# Mutating a minibinder against acylphosphatase, step by step

Our target was acylphosphatase: MEASPSLCHCRARVYGLVQGVFYRASTQEKATQLGVAGWVRNCADGSVELEAFGTTTKVEELLAWCRRGPELARVDRVDIEWLPPPQHPDEWRQWNPFRVVR

We began with this 77-residue minibinder: SREEQAELLDAALLAVLGPESRRFREAMKRAALRRDVAEIVRLYKANPDRERLVPILFEAFEDHLGLTEAEIERLLQ

Every structure and outcome here is a computational prediction, and none has been checked by experiment.

## 1. Leu8→Ile

Following Leu8→Ile, the predicted complex was less stable. In the starting design, our template, Leu8 on the binder's first helix rested against the target's Val21, Phe22 and Leu72. The variant could not be placed with confidence. Isoleucine is just as hydrophobic but branches nearer the backbone, so shape probably mattered here.

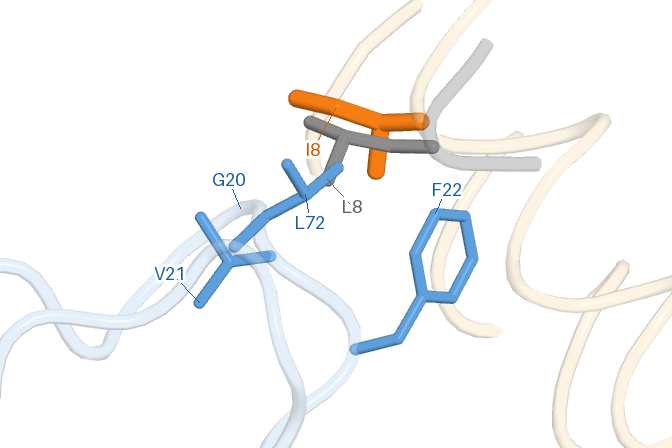
Leu8→Ile near the target's Val21, Phe22 and Leu72, with the old side chain gray, the new one orange and target residues blue. Throughout, dashed lines are the polar contacts of just the one model drawn; the description keeps to bonds found in a majority of the models.

## 2. Phe58→Trp and His64→Asn

Next came Phe58→Trp with His64→Asn, and modelled binding was diminished. Both positions lie on the binder's fourth helix. Phe58 had leaned on the target's Arg102, while His64 had touched Phe22 and hydrogen-bonded to the Gly20 backbone. The new pose was uncertain, and either the larger ring at 58 or the lost ring at 64 could have been responsible.

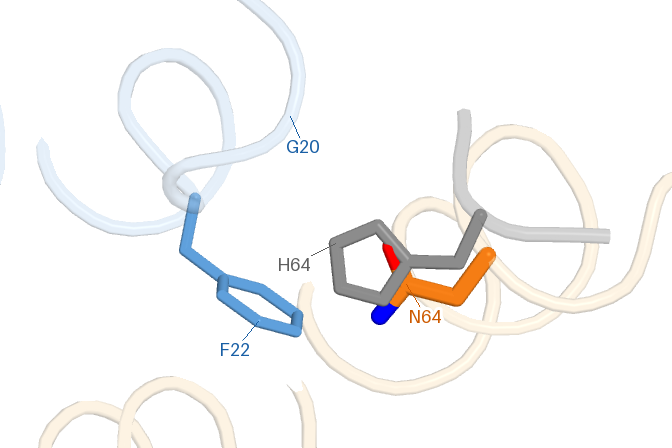
His64→Asn beside the target's Gly20 and Phe22.

## 3. Glu59→Tyr

For the Glu59→Tyr variant, predicted affinity fell sharply. Glu59, also on the fourth helix, had hydrogen-bonded to the target's backbone from Phe22 through Ala25, where a loop runs into a helix. Such a spot exposes backbone NH groups that welcome a carboxylate. A bulky, neutral tyrosine presumably could not stand in, and no reliable pose emerged.

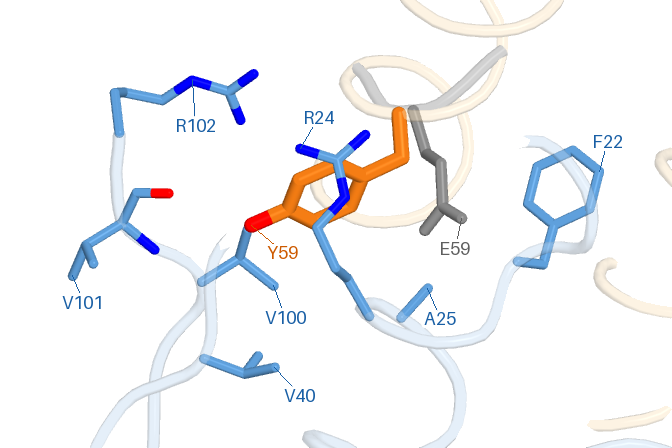
Glu59→Tyr overlaid on the template's pose, near the target's Phe22, Arg24, Ala25 and Arg102.

## 4. Leu8→Ala and Phe58→Ile

The model said that Leu8→Ala with Phe58→Ile greatly weakened the interface, and it left the binder's position in doubt. Alanine offers little to the target's Val21, Phe22 and Leu72, and isoleucine lacks the flat face that Phe58 could present to Arg102. Either loss may have contributed.

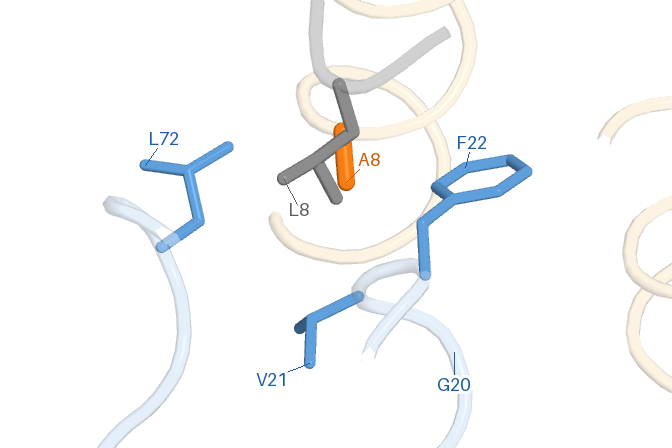
Leu8→Ala facing the target's Val21, Phe22 and Leu72.

## 5. Phe58→Leu and Glu59→Lys

After Phe58→Leu and Glu59→Lys, the computed complex was much less stable, with no dependable pose. Lysine put a positive charge where Glu59 had met the target's backbone and lain against Arg24. That seems the likelier culprit, although the ring beside Arg102 disappeared at the same time.

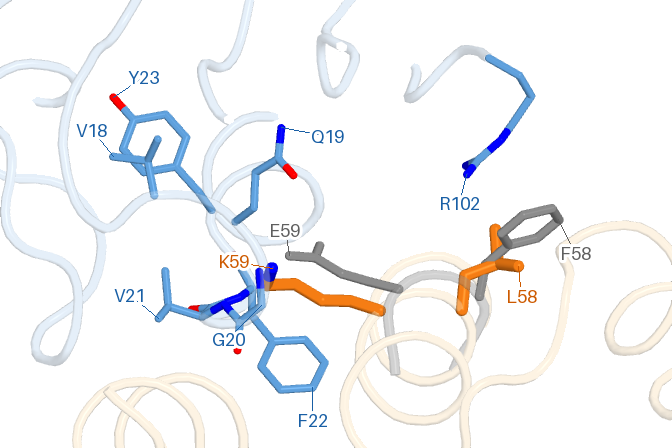
Glu59→Lys and Phe58→Leu overlaid on the template's pose, with the target's Val18 through Tyr23 and Arg102.

## 6. Leu9→Gly and Glu59→Ser

Here we examined Leu9→Gly with Glu59→Ser. Predicted binding was severely diminished, and the docking was unresolved. Leu9, on the first helix, had covered part of the target's Phe22; glycine has no side chain and tends to loosen helices. Serine, short and uncharged, was unlikely to replace Glu59's backbone hydrogen bonds. We could not separate the effects.

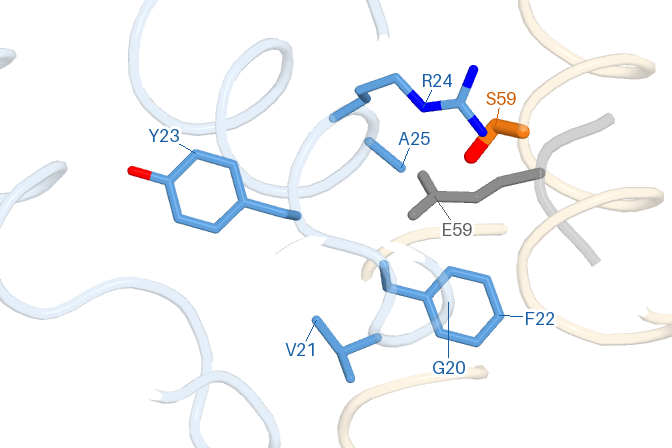
Glu59→Ser alongside the target's Gly20 through Ala25.

## 7. Leu9→Ile and Asp63→Pro

With Leu9→Ile and Asp63→Pro, expected affinity dropped far below the template's. Asp63, on the fourth helix, had formed a salt bridge with the target's Arg24 and hydrogen bonds to Asn42 and the Gly20 backbone. Proline's side chain can do none of this and may bend the helix. Without a trustworthy pose, we could not tell whether isoleucine also disturbed the packing on Phe22.

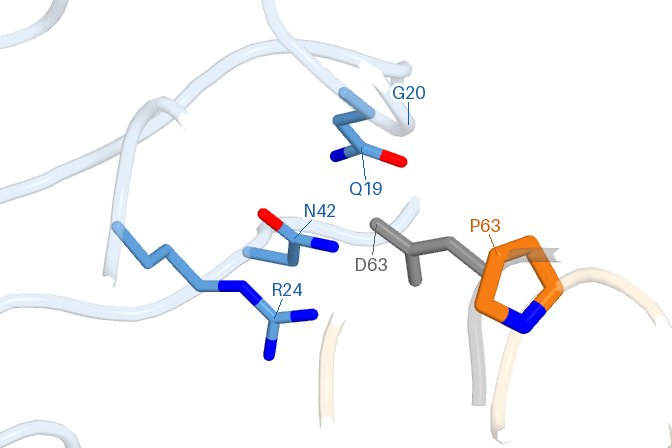
Asp63→Pro overlaid on the template's pose, near the target's Gln19, Gly20, Arg24 and Asn42.

## 8. Ile56→Leu and Glu69→Ala

According to the model, Ile56→Leu with Glu69→Ala weakened the interface. Ile56, on the fourth helix, had pressed against the target's Phe22, and Glu69, on the fifth, against Arg102. The placement became uncertain, perhaps through a poorer hydrophobic fit, the loss of an acid near that arginine, or both.

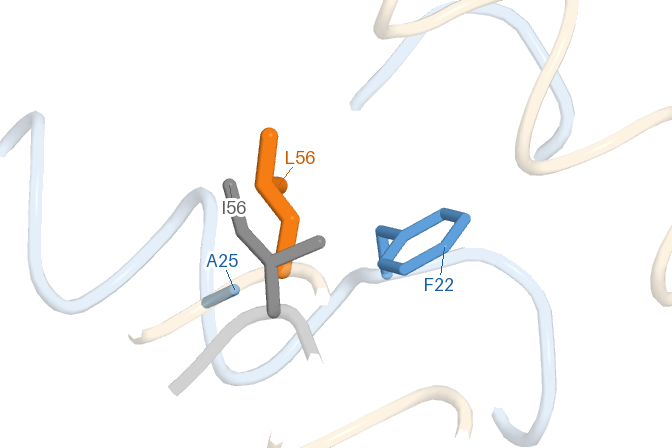
Ile56→Leu beside the target's Phe22 and Ala25.

## 9. Phe58→His and Ala60→Ile

Following Phe58→His and Ala60→Ile, the modelled complex was less stable and its geometry unclear. Histidine offered the target's Arg102 a smaller, more polar ring. Ala60, on the fourth helix, already touched the target's Phe22, so isoleucine may have crowded it, but this pair did not isolate that effect.

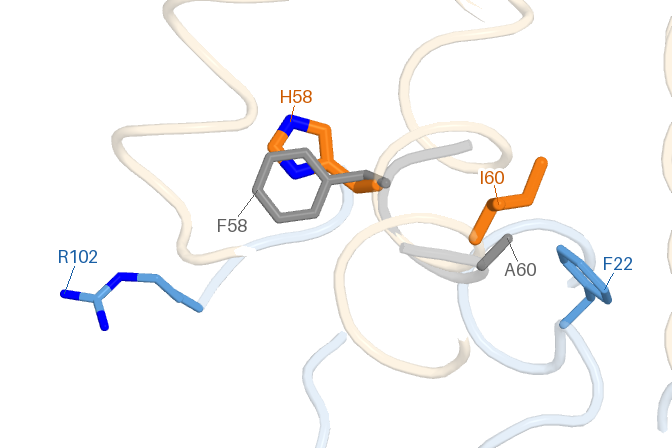
Ala60→Ile and Phe58→His with the target's Phe22 and Arg102.

## 10. Glu62→Lys

We then looked at Glu62→Lys alone, and computed binding was greatly diminished. From the fourth helix, Glu62 had made salt bridges to the target's Arg24 and Arg102. Reversing its charge probably turned attraction into repulsion, and the model settled on no convincing arrangement.

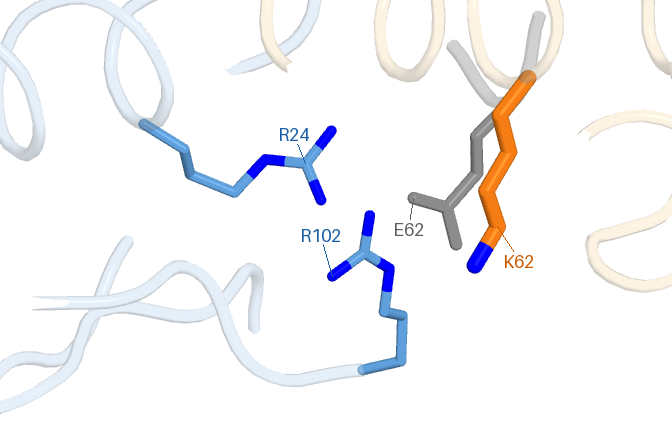
Glu62→Lys near the target's Arg24 and Arg102.

## 11. Glu62→His

For the Glu62→His variant, predicted affinity fell, though less steeply than with lysine. Again the pose was doubtful. A mostly neutral histidine would give up the salt bridges to the target's Arg24 and Arg102 without repelling those residues, which could explain the milder loss.

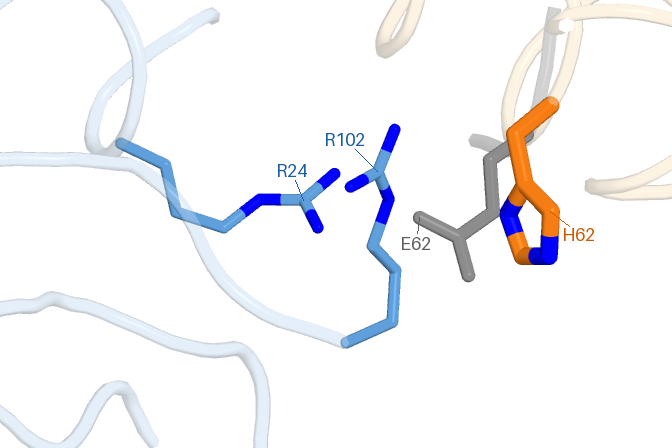
Glu62→His near the target's Arg24 and Arg102.

## 12. Arg52→Gly

The model said Arg52→Gly badly weakened the interface, and it gave no secure placement. Arg52, on the fourth helix, had only grazed the target's Glu29, so the contacts did not explain a loss this large. Glycine may have destabilized the helix, or a longer-range attraction may have been lost.

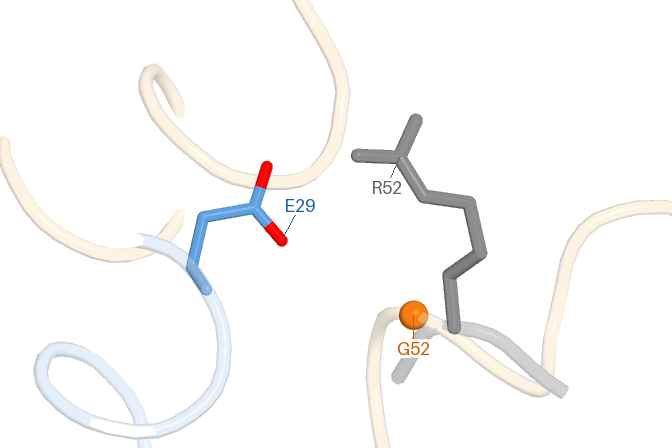
Arg52→Gly overlaid on the template's pose, with the target's Glu29.

## 13. Phe58→Lys and Glu59→Asp

Following Phe58→Lys and Glu59→Asp, the predicted complex was far more stable, and this variant became the template. Lys58 lay against the target's Arg102, as Phe58 had. Of Glu59's backbone hydrogen bonds, Asp59 retained only the one to Ala25, but it packed against Phe22, Arg24 and Ala25 and gained salt bridges to Arg24 and Arg102.

Notice that the acid survived here, unlike with tyrosine, lysine or serine at 59. The shorter side chain may have positioned its charge better for the arginines. Since the mutations arrived together, however, neither could be credited alone.

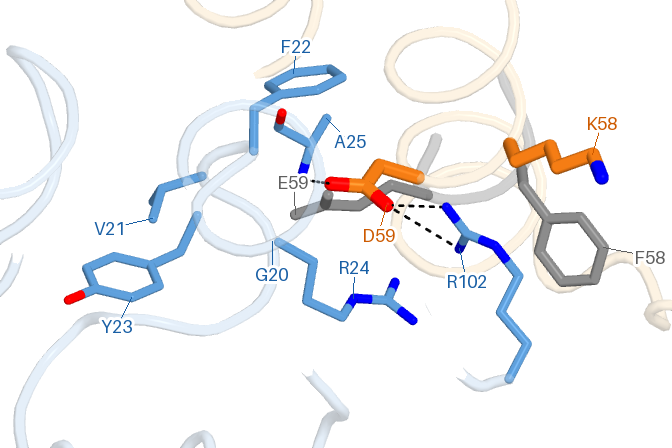
Glu59→Asp and Phe58→Lys with the target's Gly20 through Ala25 and Arg102.

## 14. Asp59→Tyr and His64→Ile

On the new template we examined Asp59→Tyr with His64→Ile. Modelled binding was heavily diminished, and no clear pose remained. Tyrosine removed the charge that had paired with the target's Arg24 and Arg102, echoing step 3. Isoleucine may have added to the loss, since its side chain cannot hydrogen-bond to the Gly20 backbone.

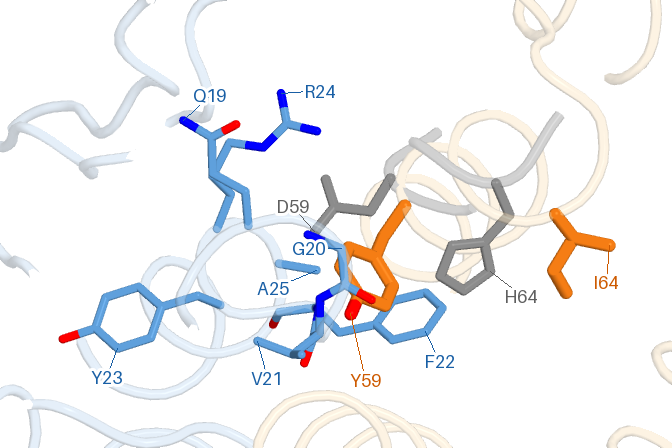
Asp59→Tyr and His64→Ile overlaid on the template's pose, along the target's Gln19 through Ala25.

## 15. Leu9→Glu

For the Leu9→Glu variant, expected affinity plunged, and the binder could not be located reliably. Leu9 had packed against the target's Phe22, and burying a charge against that ring would probably be costly. Acids suited the arginines, but apparently not this hydrophobic patch.

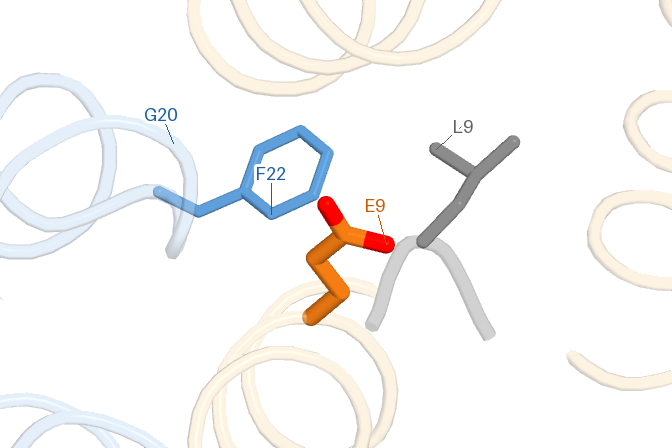
Leu9→Glu overlaid on the template's pose, near the target's Gly20 and Phe22.

## 16. Ala11→Tyr and Glu69→Lys

In the model, Ala11→Tyr with Glu69→Lys strongly weakened the interface and left the pose ambiguous. Ala11, on the first helix, had just brushed the target's Leu72, where a tyrosine may not have fitted. Lys69 also brought a positive charge to a position beside the target's Arg102. Either could account for the result.

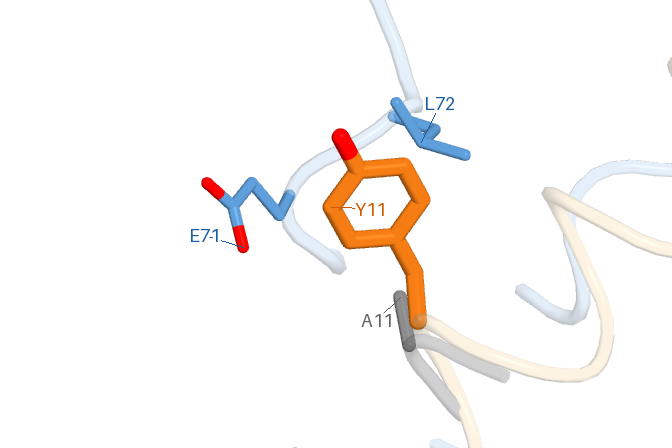
Ala11→Tyr beside the target's Glu71 and Leu72.

## 17. Ala60→Ile

Following Ala60→Ile, this time alone, the computed complex was much less stable. Although no credible pose was available to inspect, the simplest reading was that alanine's methyl group already filled the space against the target's Phe22. That agreed with our suspicion in step 9.

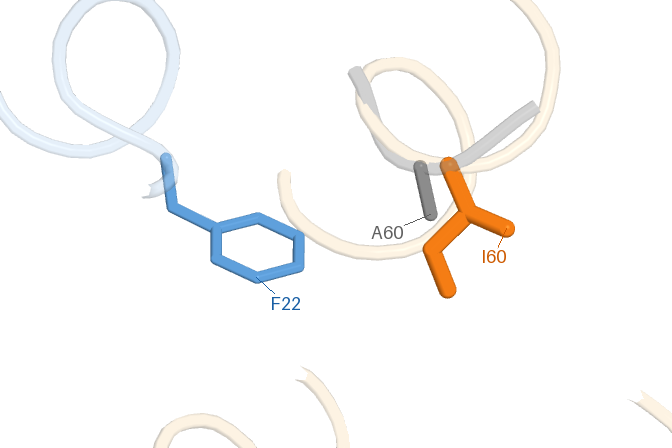
Ala60→Ile next to the target's Phe22.

## 18. Val16→Arg

Here we examined Val16→Arg. Predicted binding was enhanced, and the mutation was kept. Val16, on the first helix, had made no consistent contact with the target. Arg16 lay against Phe22, hydrogen-bonded to Ser26 and formed a salt bridge with Glu29. Its long stem and charged tip appeared to suit a ring with polar neighbors.

Other contacts shifted too. The binder's Leu13 now reached Phe22 and Ala15 reached Glu71, while Leu8 let go of Phe22 and Leu72, and His64 left Phe22.

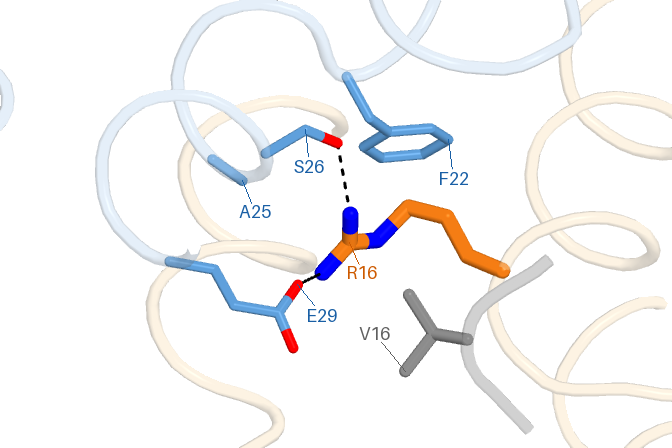
Val16→Arg, with the earlier binder overlaid on the variant's pose, near the target's Phe22, Ala25, Ser26 and Glu29.

## What the predictions favored

The best design carried Val16→Arg, Phe58→Lys and Glu59→Asp. It had a confidently modelled interface and was predicted to bind far better than the starting design.

Its sequence was: SREEQAELLDAALLARLGPESRRFREAMKRAALRRDVAEIVRLYKANPDRERLVPILKDAFEDHLGLTEAEIERLLQ

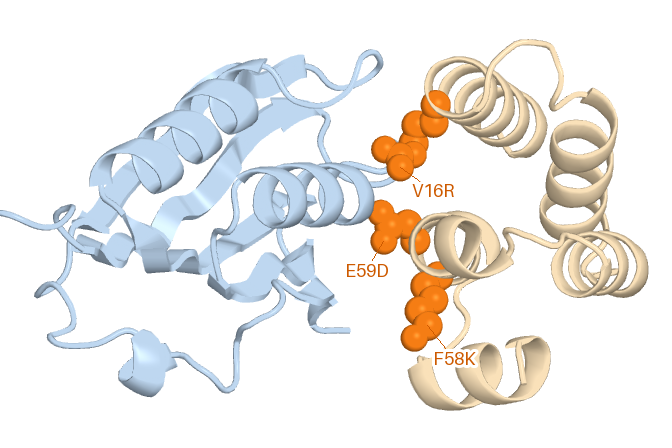
The whole final complex, with the target pale blue, the binder pale orange and side chains that differ from the start as orange spheres.

So what did this target want? First, the predictions favored a close, largely hydrophobic cradle for its Phe22, built from the binder's Leu9, Ala12, Leu13, Ile56 and Ala60, with Leu8 nearby on Val21. Leucine was preferred to isoleucine at 8 and to glutamate at 9, and alanine to isoleucine at 60.

Second, they favored acids facing the target's Arg24 and Arg102. The binder's Asp59 and Glu62 paired with these arginines, and Asp63 tied Arg24 to neighboring contacts with Gly20 and Asn42. His64 and Glu69 flanked this region, though positions 58, 63, 64 and 69 were never changed alone. Third, they favored a long, positive side chain at 16, reaching past the target's Phe22 to Ser26 and Glu29.

The changes to avoid, by these predictions, were removing or reversing the negative charge at 59 or 62, adding bulk at 60, burying an acid at 9, and putting glycine or proline into the binding helices.